# Nanobody mutations against a bacteriophage CI repressor N-terminal domain-containing protein

The target is the bacteriophage CI repressor N-terminal domain-containing protein from a Nitrospinota bacterium.

Target sequence: MNTVKPAIRSAKLKTFKERLQYLIGDTKPYAWCKQVGIEKGLFQYYWQKGKIPKYENLLKIRNHTGCSLDWLMSGDGDPYPDRVEDMEAAVKKLTGHIDDQIDRLERMIDRLAKLKSKAEGLRKRR

Starting nanobody, numbered sequentially along the chain: QVQLVETGGGLVQPGGSLRLSCTASGFTISDDLVTWYRQAPGKQRELVAVISSDGDYTNYTDSVRGRFTISRDNTKNMVYLQMNSLKPEDTAVYYCNVQAEFSWGQGTQVTVSS

Backbone model:
Amino acid sequence: MNTVKPAIRSAKLKTFKERLQYLIGDTKPYAWCKQVGIEKGLFQYYWQKGKIPKYENLLKIRNHTGCSLDWLMSGDGDPYPDRVEDMEAAVKKLTGHIDDQIDRLERMIDRLAKLKSKAEGLRKRR
Amino acid sequence: QVQLVETGGGLVQPGGSLRLSCTASGFTISDDLVTWYRQAPGKQRELVAVISSDGDYTNYTDSVRGRFTISRDNTKNMVYLQMNSLKPEDTAVYYCNVQAEFSWGQGTQVTVSS
């Protein structure tokens, strides 16, 4: 059976390096690693090489940044799910995220419907 | 020397458009998250837009959402910021940054003035 699935893309940061870059923001990287408690050489290994830290160092990153380890490791979900100040903003973002997912699904349904209609139109012209 | 070069700034009337470019010199940015920042006189530098290495993830600060579009062309080692419906509040020096080499460029001035 030949099933062709459309590519479904998640709008997420797909690499550990990018997620680390996101957490660092505009902080100088070596100042950031000092704040986190990670050695400069080990930080260079994670940051520039995109290597996943050992659990001990993942905890240091989480403890300093408040990020989700699930997000840090996978890119899925909210990077800062537990920020209290952001709770109301997170509700607004979650509502917006739900709306975005609905829009993506609607766009996918529209694209499939257009492909079906085009294919049916071509068969009818025979 | 590793450097980011911003271009495309200028003087424009409110409601106008500009397209900024960020070119990496001395390194390749195809694996990097790239961020546009801006800094108005007397204010802290603020994030404007971010784009993932493959371009699939983008995000914007609320004040520019719907007006600005970040994009990239990895074959040209470039990132762009399309700025539409410009407001006087958008007046700032704009910088791109990748956090790879501690490098900030000189920035490009955007001035929105009636």
């Amino acid at each position: 059976m030949n099933t062709v699935k459309p590519a479904i893309r998640s709008a997420k940061l797909k690499t550990f390096k990018e997620r680390l870059q996101y957490l660092i923001g505009d902080t100088k990287p070596y100042a950031w690693c000092k704040q986190v408690g990670i050695e400069k050489g080990l930080f260079q290994y994670y940051w520039q090489k995109g290597k996943i830290p050992k659990y001990e160092n993942l905890l240091k990153i989480r403890n300093h940044t408040g990020c989700s380890l699930d997000w840090l490791m996978s890119g899925d979900g909210d990077p800062y799910p537990d920020r209290v100040e952001d709770m109301e903003a997170a509700v607004k973002k979650l509502t917006g995220h739900i709306d975005d997912q609905i829009d993506r699904l609607e766009r996918m349904i529209d694209r499939l419907a257009k492909l079906k209609s085009k294919a049916e139109g071509l068969r009818k012209r025979r | 020397q590793v450097q980011l070069v911003e271009t495309g700034g200028g003087l424009v009337q409110p409601g106008g458009s500009l397209r900024l470019s960020c070119t990496a010199s001395g390194f390749t940015i195809s694996d990097d998250l790239v961020t546009w920042y801006r800094q108005a006189p007397g204010k802290q530098r603020e994030l404007v837009a971010v784009i993932s290495s493959d371009g699939d993830y983008t995000n914007y600060t609320d004040s520019v959402r719907g007006r600005f579009t970040i994009s990239r062309d990895n074959t040209k080692n470039m990132v762009y910021l399309q700025m539409n419906s410009l407001k006087p509040e958008d007046t700032a020096v704009y910088y791109c940054n990748v956090q790879a080499e501690f490098s900030w460029g000189q920035g490009t001035q955007v001035t929105v003035s009636s």

All structures and outcomes here are computed predictions, and none has been confirmed by experiment.

## CDR2 and the target stretch from Arg9 to Glu18

Once the binder has arginine in place of Ser52, the predicted interaction is severely undermined. Ser52 only grazes target Leu13 and Glu18, and the mutant has no reliable pose. A long, positive side chain may fit poorly so near target Lys14.

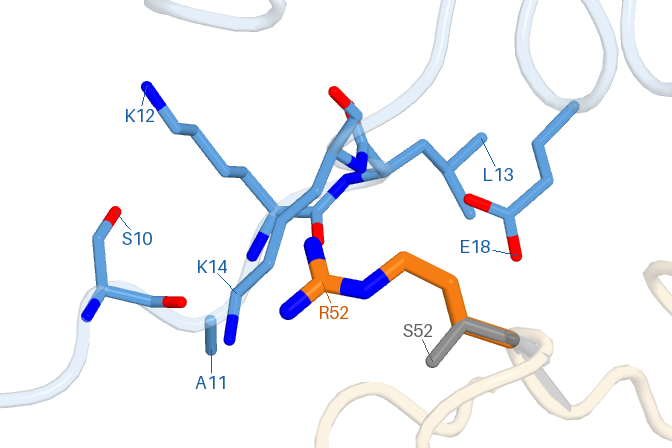
Arginine in place of Ser52 near target Leu13, Lys14 and Glu18, with the old side chain gray, the new one orange and target residues blue. The close-ups each come from a single predicted structure, whose polar contacts are dashed; some don't hold up in repeat predictions, and the text doesn't count them.

With methionine in place of Tyr57, the mutant is predicted to bind far less strongly than the working design, still the starting nanobody. Tyr57 rests against target Ala11, Lys12 and Leu13. The mutant cannot be placed with confidence, so its contacts offer no explanation.

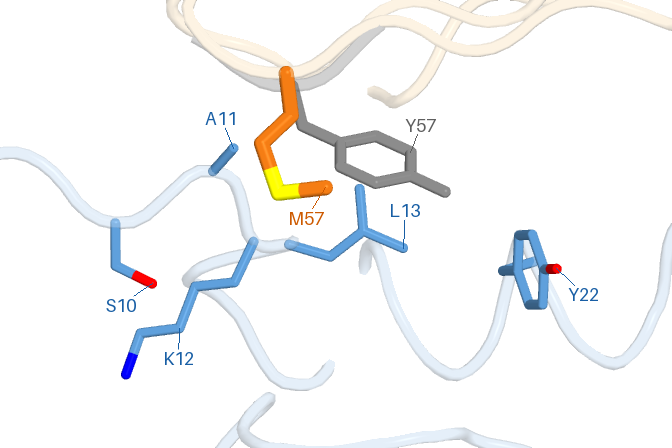
Methionine in place of Tyr57, beside target Ala11, Lys12 and Leu13.

Tyrosine in place of Ser52 brings a large loss of predicted affinity. The light contact with target Leu13 and Glu18 again gives way to an uncertain pose. Since arginine and tyrosine fare alike, size is a likelier problem than charge alone.

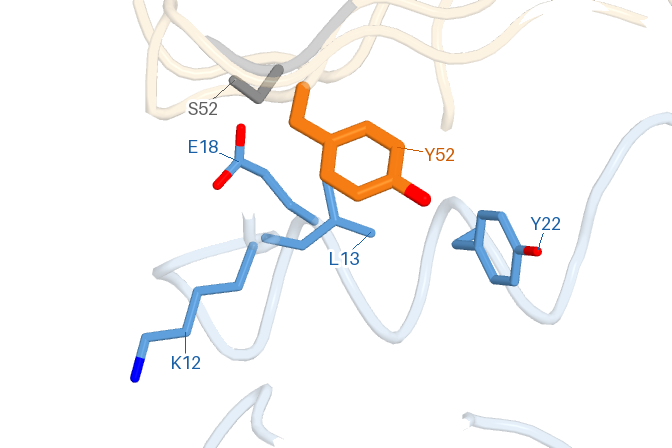
Tyrosine in place of Ser52, near target Leu13, Glu18 and Tyr22.

After histidine goes in place of Asp54 and glutamate in place of Asp56, the nanobody is expected to bind much more loosely. Both aspartates form salt bridges with target Lys14, and Asp56 also pairs with target Arg9. No dependable pose remains, perhaps because one negative charge is removed and the other displaced.

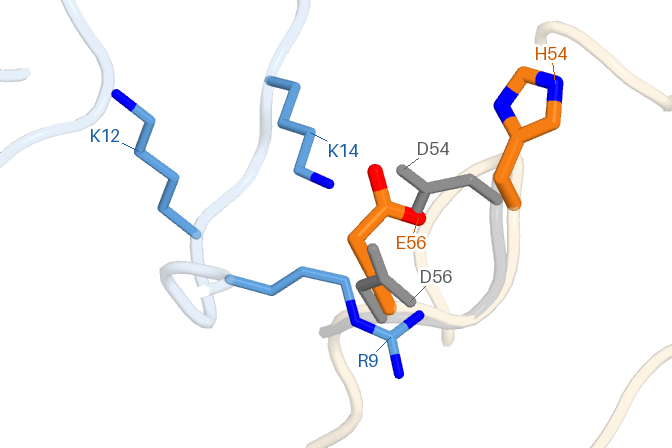
Histidine in place of Asp54 and glutamate in place of Asp56, with target Arg9, Lys12 and Lys14.

Owing to glutamine in place of Asp56 and glutamate in place of Tyr57, the modelled complex weakens sharply. The mutant gives up a charge paired with target Arg9 and Lys14 and a ring lying along target Ala11 to Leu13. Its placement is uncertain, and either mutation could be responsible.

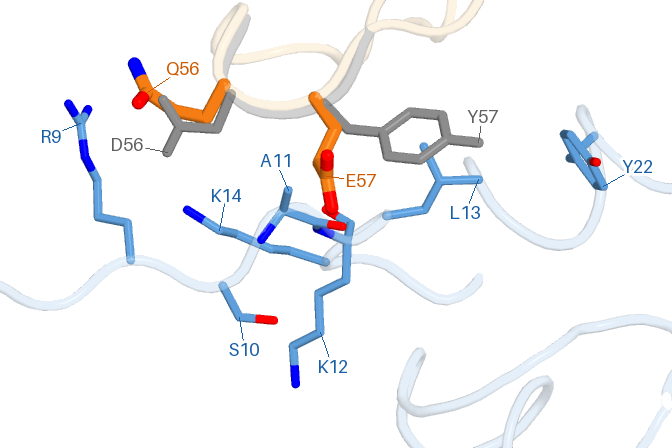
Glutamine in place of Asp56 and glutamate in place of Tyr57, along target Arg9 to Lys14.

## CDR1 and its neighbouring loops

Versus the working design, the mutant with phenylalanine in place of Leu33 and threonine in place of Ser53 is predicted to bind far worse. Leu33 nestles among target Leu13, Glu18 and Gln21, while Ser53 hydrogen-bonds to that glutamate through both backbone and side chain. No clear pose emerges, and added bulk at either position may crowd the target helix.

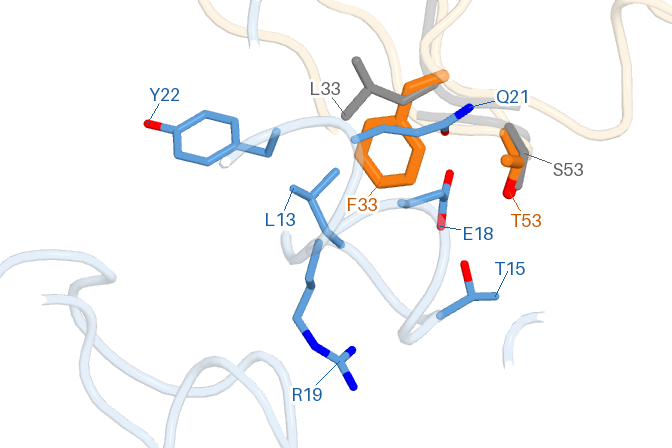
Phenylalanine in place of Leu33 and threonine in place of Ser53, with target Leu13, Glu18, Gln21 and Tyr22.

Once lysine stands in place of Ser30 and serine in place of Tyr57, the predicted interaction is about the same, and the working design stays unchanged. Neither residue at position 30 holds a steady target contact. Ser57 loses target Leu13 but keeps Ala11 and Lys12, adding a hydrogen bond to the Lys12 backbone that may offset the missing ring. The pose shifts, with binder Ser53 settling against target Glu18 and binder Asp56 losing its bridge to target Arg9.

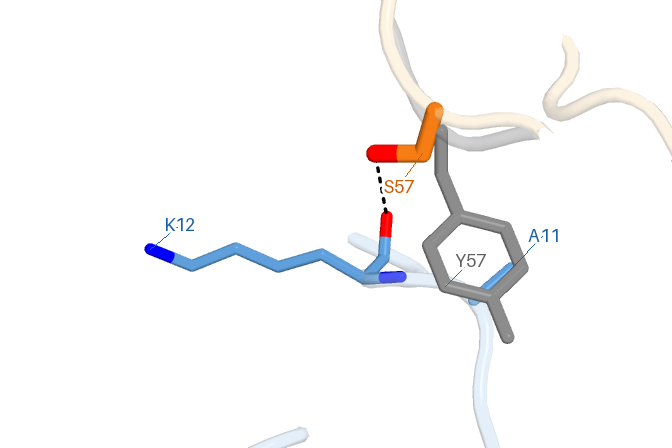
Serine in place of Tyr57, beside target Ala11 and Lys12.

The mutant with methionine in place of Asp31, serine in place of Asp56, phenylalanine in place of Tyr57 and phenylalanine in place of Ala100 is computed to bind far less strongly. Beforehand, Asp31 only brushes target Lys17 and Glu18, as Ala100 does target Trp47. Losing the Asp56 salt bridges is a plausible cause, but four mutations and an unresolved pose leave this open.

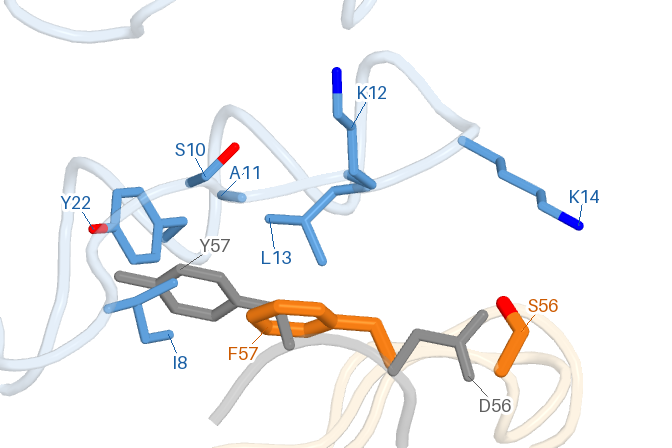
Serine in place of Asp56 and phenylalanine in place of Tyr57, along target Ala11 to Lys14.

Alanine in place of Val34 gives a gain in predicted affinity, and this mutant becomes the working design. Neither side chain steadily touches the target. Binder Leu33 loses its packing with target Glu18, and binder Asp56 its bridge to target Arg9, so the contacts do not explain the gain. The smaller residue may alter how CDR1 sits on the nanobody.

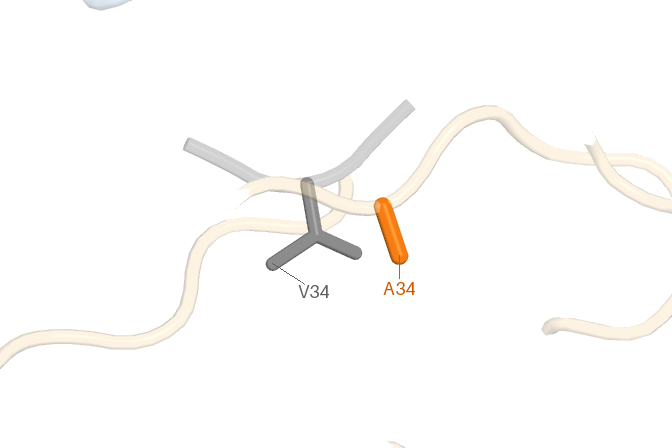
Alanine in place of Val34, with no target residue close enough to be drawn.

After serine goes in place of Leu33, the nanobody is expected to bind much more loosely. In the working design, Leu33 lies against target Gln21 and Tyr22, and its backbone hydrogen-bonds to Gln21. The mutant finds no settled pose, suggesting that this helix needs the nonpolar surface leucine supplies.

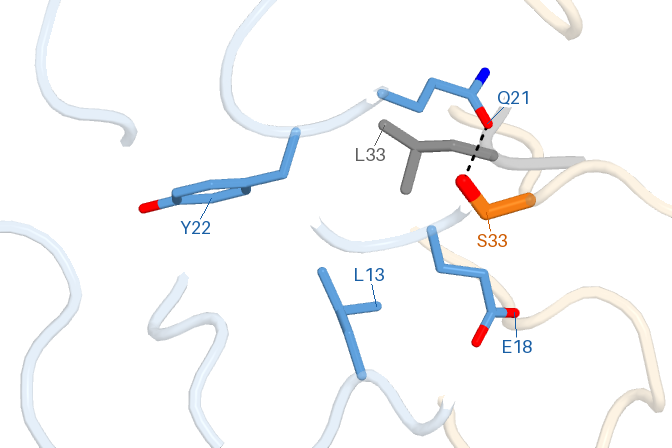
Serine in place of Leu33, among target Leu13, Glu18, Gln21 and Tyr22.

## The CDR3 and CDR2 sides of the interface

Owing to isoleucine in place of Ser52, lysine in place of Asp56, serine in place of Thr58 and leucine in place of Gln99, the modelled complex weakens greatly. Lys56 puts a positive charge where aspartate pairs with target Lys14, and Leu99 cannot reproduce the glutamine's side-chain hydrogen bond to the target Gly25 backbone. Bulk at position 52 may also hurt, though there is no trustworthy pose and the effects cannot be separated.

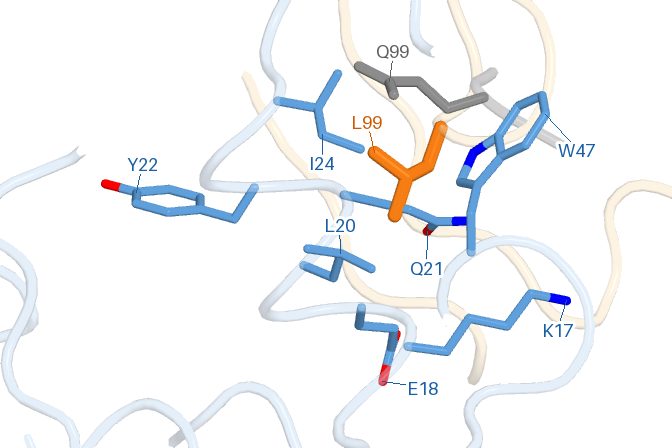
Leucine in place of Gln99, near target Gln21, Ile24 and Trp47.

Versus the working design, the mutant with isoleucine in place of Tyr57 and leucine in place of Phe102 is predicted to bind far worse. Ile57 keeps target Lys12 but loses Ala11 and Leu13. Leu102 has no steady contact, whereas the phenylalanine covers target Lys28 and Pro29. The shifted pose brings binder Val50 and Asn59 onto target Ile8 and binder Glu101 onto target Trp47, apparently without making up the loss.

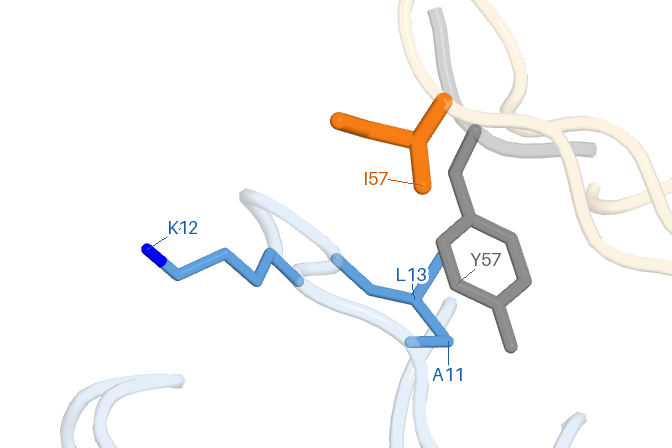
Isoleucine in place of Tyr57, beside target Ala11, Lys12 and Leu13.

Once serine is in place of Ala100 and glycine in place of Glu101, the predicted interaction is strengthened, and both mutations join the working design. Ala100 only skims target Gln21, Trp47 and Gln48, whereas Ser100 sits against target Ile24. Glu101 has no steady partner, but Gly101 makes backbone-to-backbone hydrogen bonds with target Gly25 and Thr27. Glycine's flexibility may let the two loops draw together, although neither mutation is tested alone.

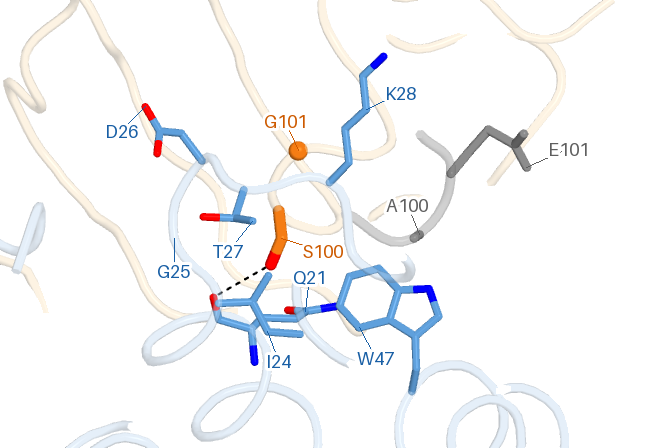
Serine in place of Ala100 and glycine in place of Glu101, with target Ile24, Gly25, Thr27 and Trp47.

## Around CDR2 and the target's N-terminal loop

After the binder takes asparagine in place of Asp32, serine in place of Tyr57, serine in place of Thr58 and glutamate in place of Asn59, it is expected to bind more tightly, and all four are carried forward. Asn32 keeps the hydrogen bond to target Gln21 but gives up the salt bridge to target Lys17, which pairs with binder Asp31 in the shifted pose. Ser57 trades the ring's broad contact for packing and a backbone hydrogen bond at target Lys12, while position 58 remains peripheral.

Asn59 contacts target Val4 and the Lys5 backbone, whereas Glu59 lies against target Arg9 and Ala11, where its charge may suit the basic loop. Binder Ser53 also gains packing with target Glu18. The gain cannot be assigned to any one mutation.

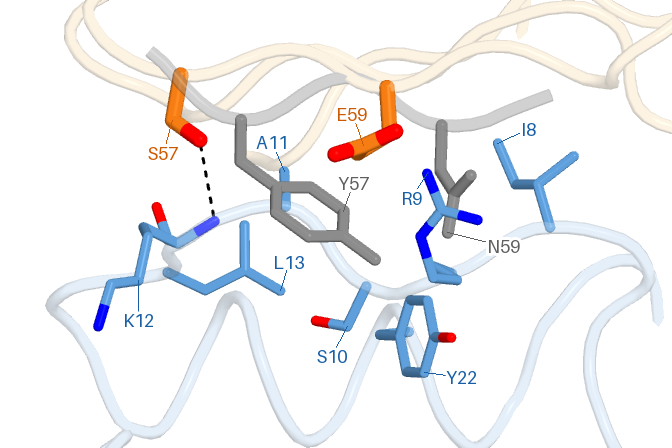
Serine in place of Tyr57 and glutamate in place of Asn59, with target Arg9, Ala11 and Lys12.

Arginine in place of Ser57 with aspartate in place of Ser58 greatly weakens the modelled complex. Arg57 still touches target Lys12 but lacks the hydrogen bond to its backbone, and Asp58 loses a faint contact with target Ala11. The missing bond and a positive charge beside lysine may both contribute.

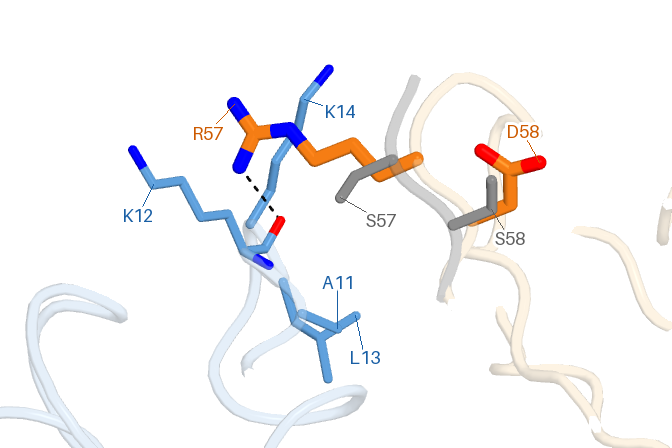
Arginine in place of Ser57 and aspartate in place of Ser58, along target Ala11 to Lys14.

Versus the working design, the mutant with alanine in place of Leu33, aspartate in place of Ser57, asparagine in place of Glu59 and glutamate in place of Gly101 is predicted to bind far worse. All four replaced residues contact the target, with Leu33 spanning target Leu13, Glu18, Gln21 and Tyr22. No convincing pose remains. Shortening the leucine is a likely contributor, given the result with serine there.

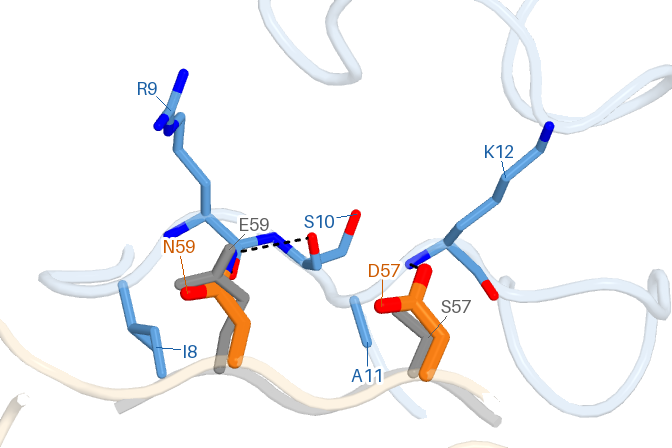
Aspartate in place of Ser57 and asparagine in place of Glu59, along target Ile8 to Lys12.

## The whole interface

The best design carries Asn32, Ala34, Ser57, Ser58, Glu59, Ser100 and Gly101. It is predicted to bind far better than the starting nanobody, with moderate confidence in the modelled interface.

Final sequence: QVQLVETGGGLVQPGGSLRLSCTASGFTISDNLATWYRQAPGKQRELVAVISSDGDSSEYTDSVRGRFTISRDNTKNMVYLQMNSLKPEDTAVYYCNVQSGFSWGQGTQVTVSS

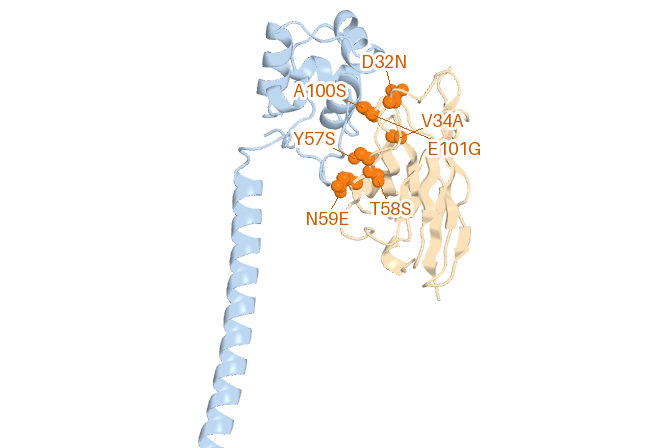
The final complex, with the target pale blue, the binder pale orange and side chains that differ from the start as orange spheres.

Against the target helix bearing Glu18, Gln21 and Tyr22, the predictions favor a binder with leucine at 33, supported by hydrogen bonds from Asn32 and Ser53. Alanine is preferred to valine at 34, seemingly through an indirect effect. Along the target's basic N-terminal loop, they favor binder aspartates at 54 and 56 to meet target Lys14. Binder position 57 accepts either tyrosine for packing or serine for a hydrogen bond to the target backbone.

In CDR3, the favored arrangement is small residues at 100 and 101 beside target Ile24 to Thr27, with the binder's Phe102 ring against target Pro29, Tyr30 and Trp47. Binder Gln99 also meets that tryptophan. Framework Tyr37, Arg45 and Trp104 surround target Asp26, though no mutant tests them.

The predictions argue against bulk at binder position 52, serine at 33 and methionine at 57. With less certainty, because the mutations come in groups, they also argue against other replacements of Leu33, changes to Asp54, Asp56, Gln99 or Phe102, and isoleucine or a charged side chain at 57.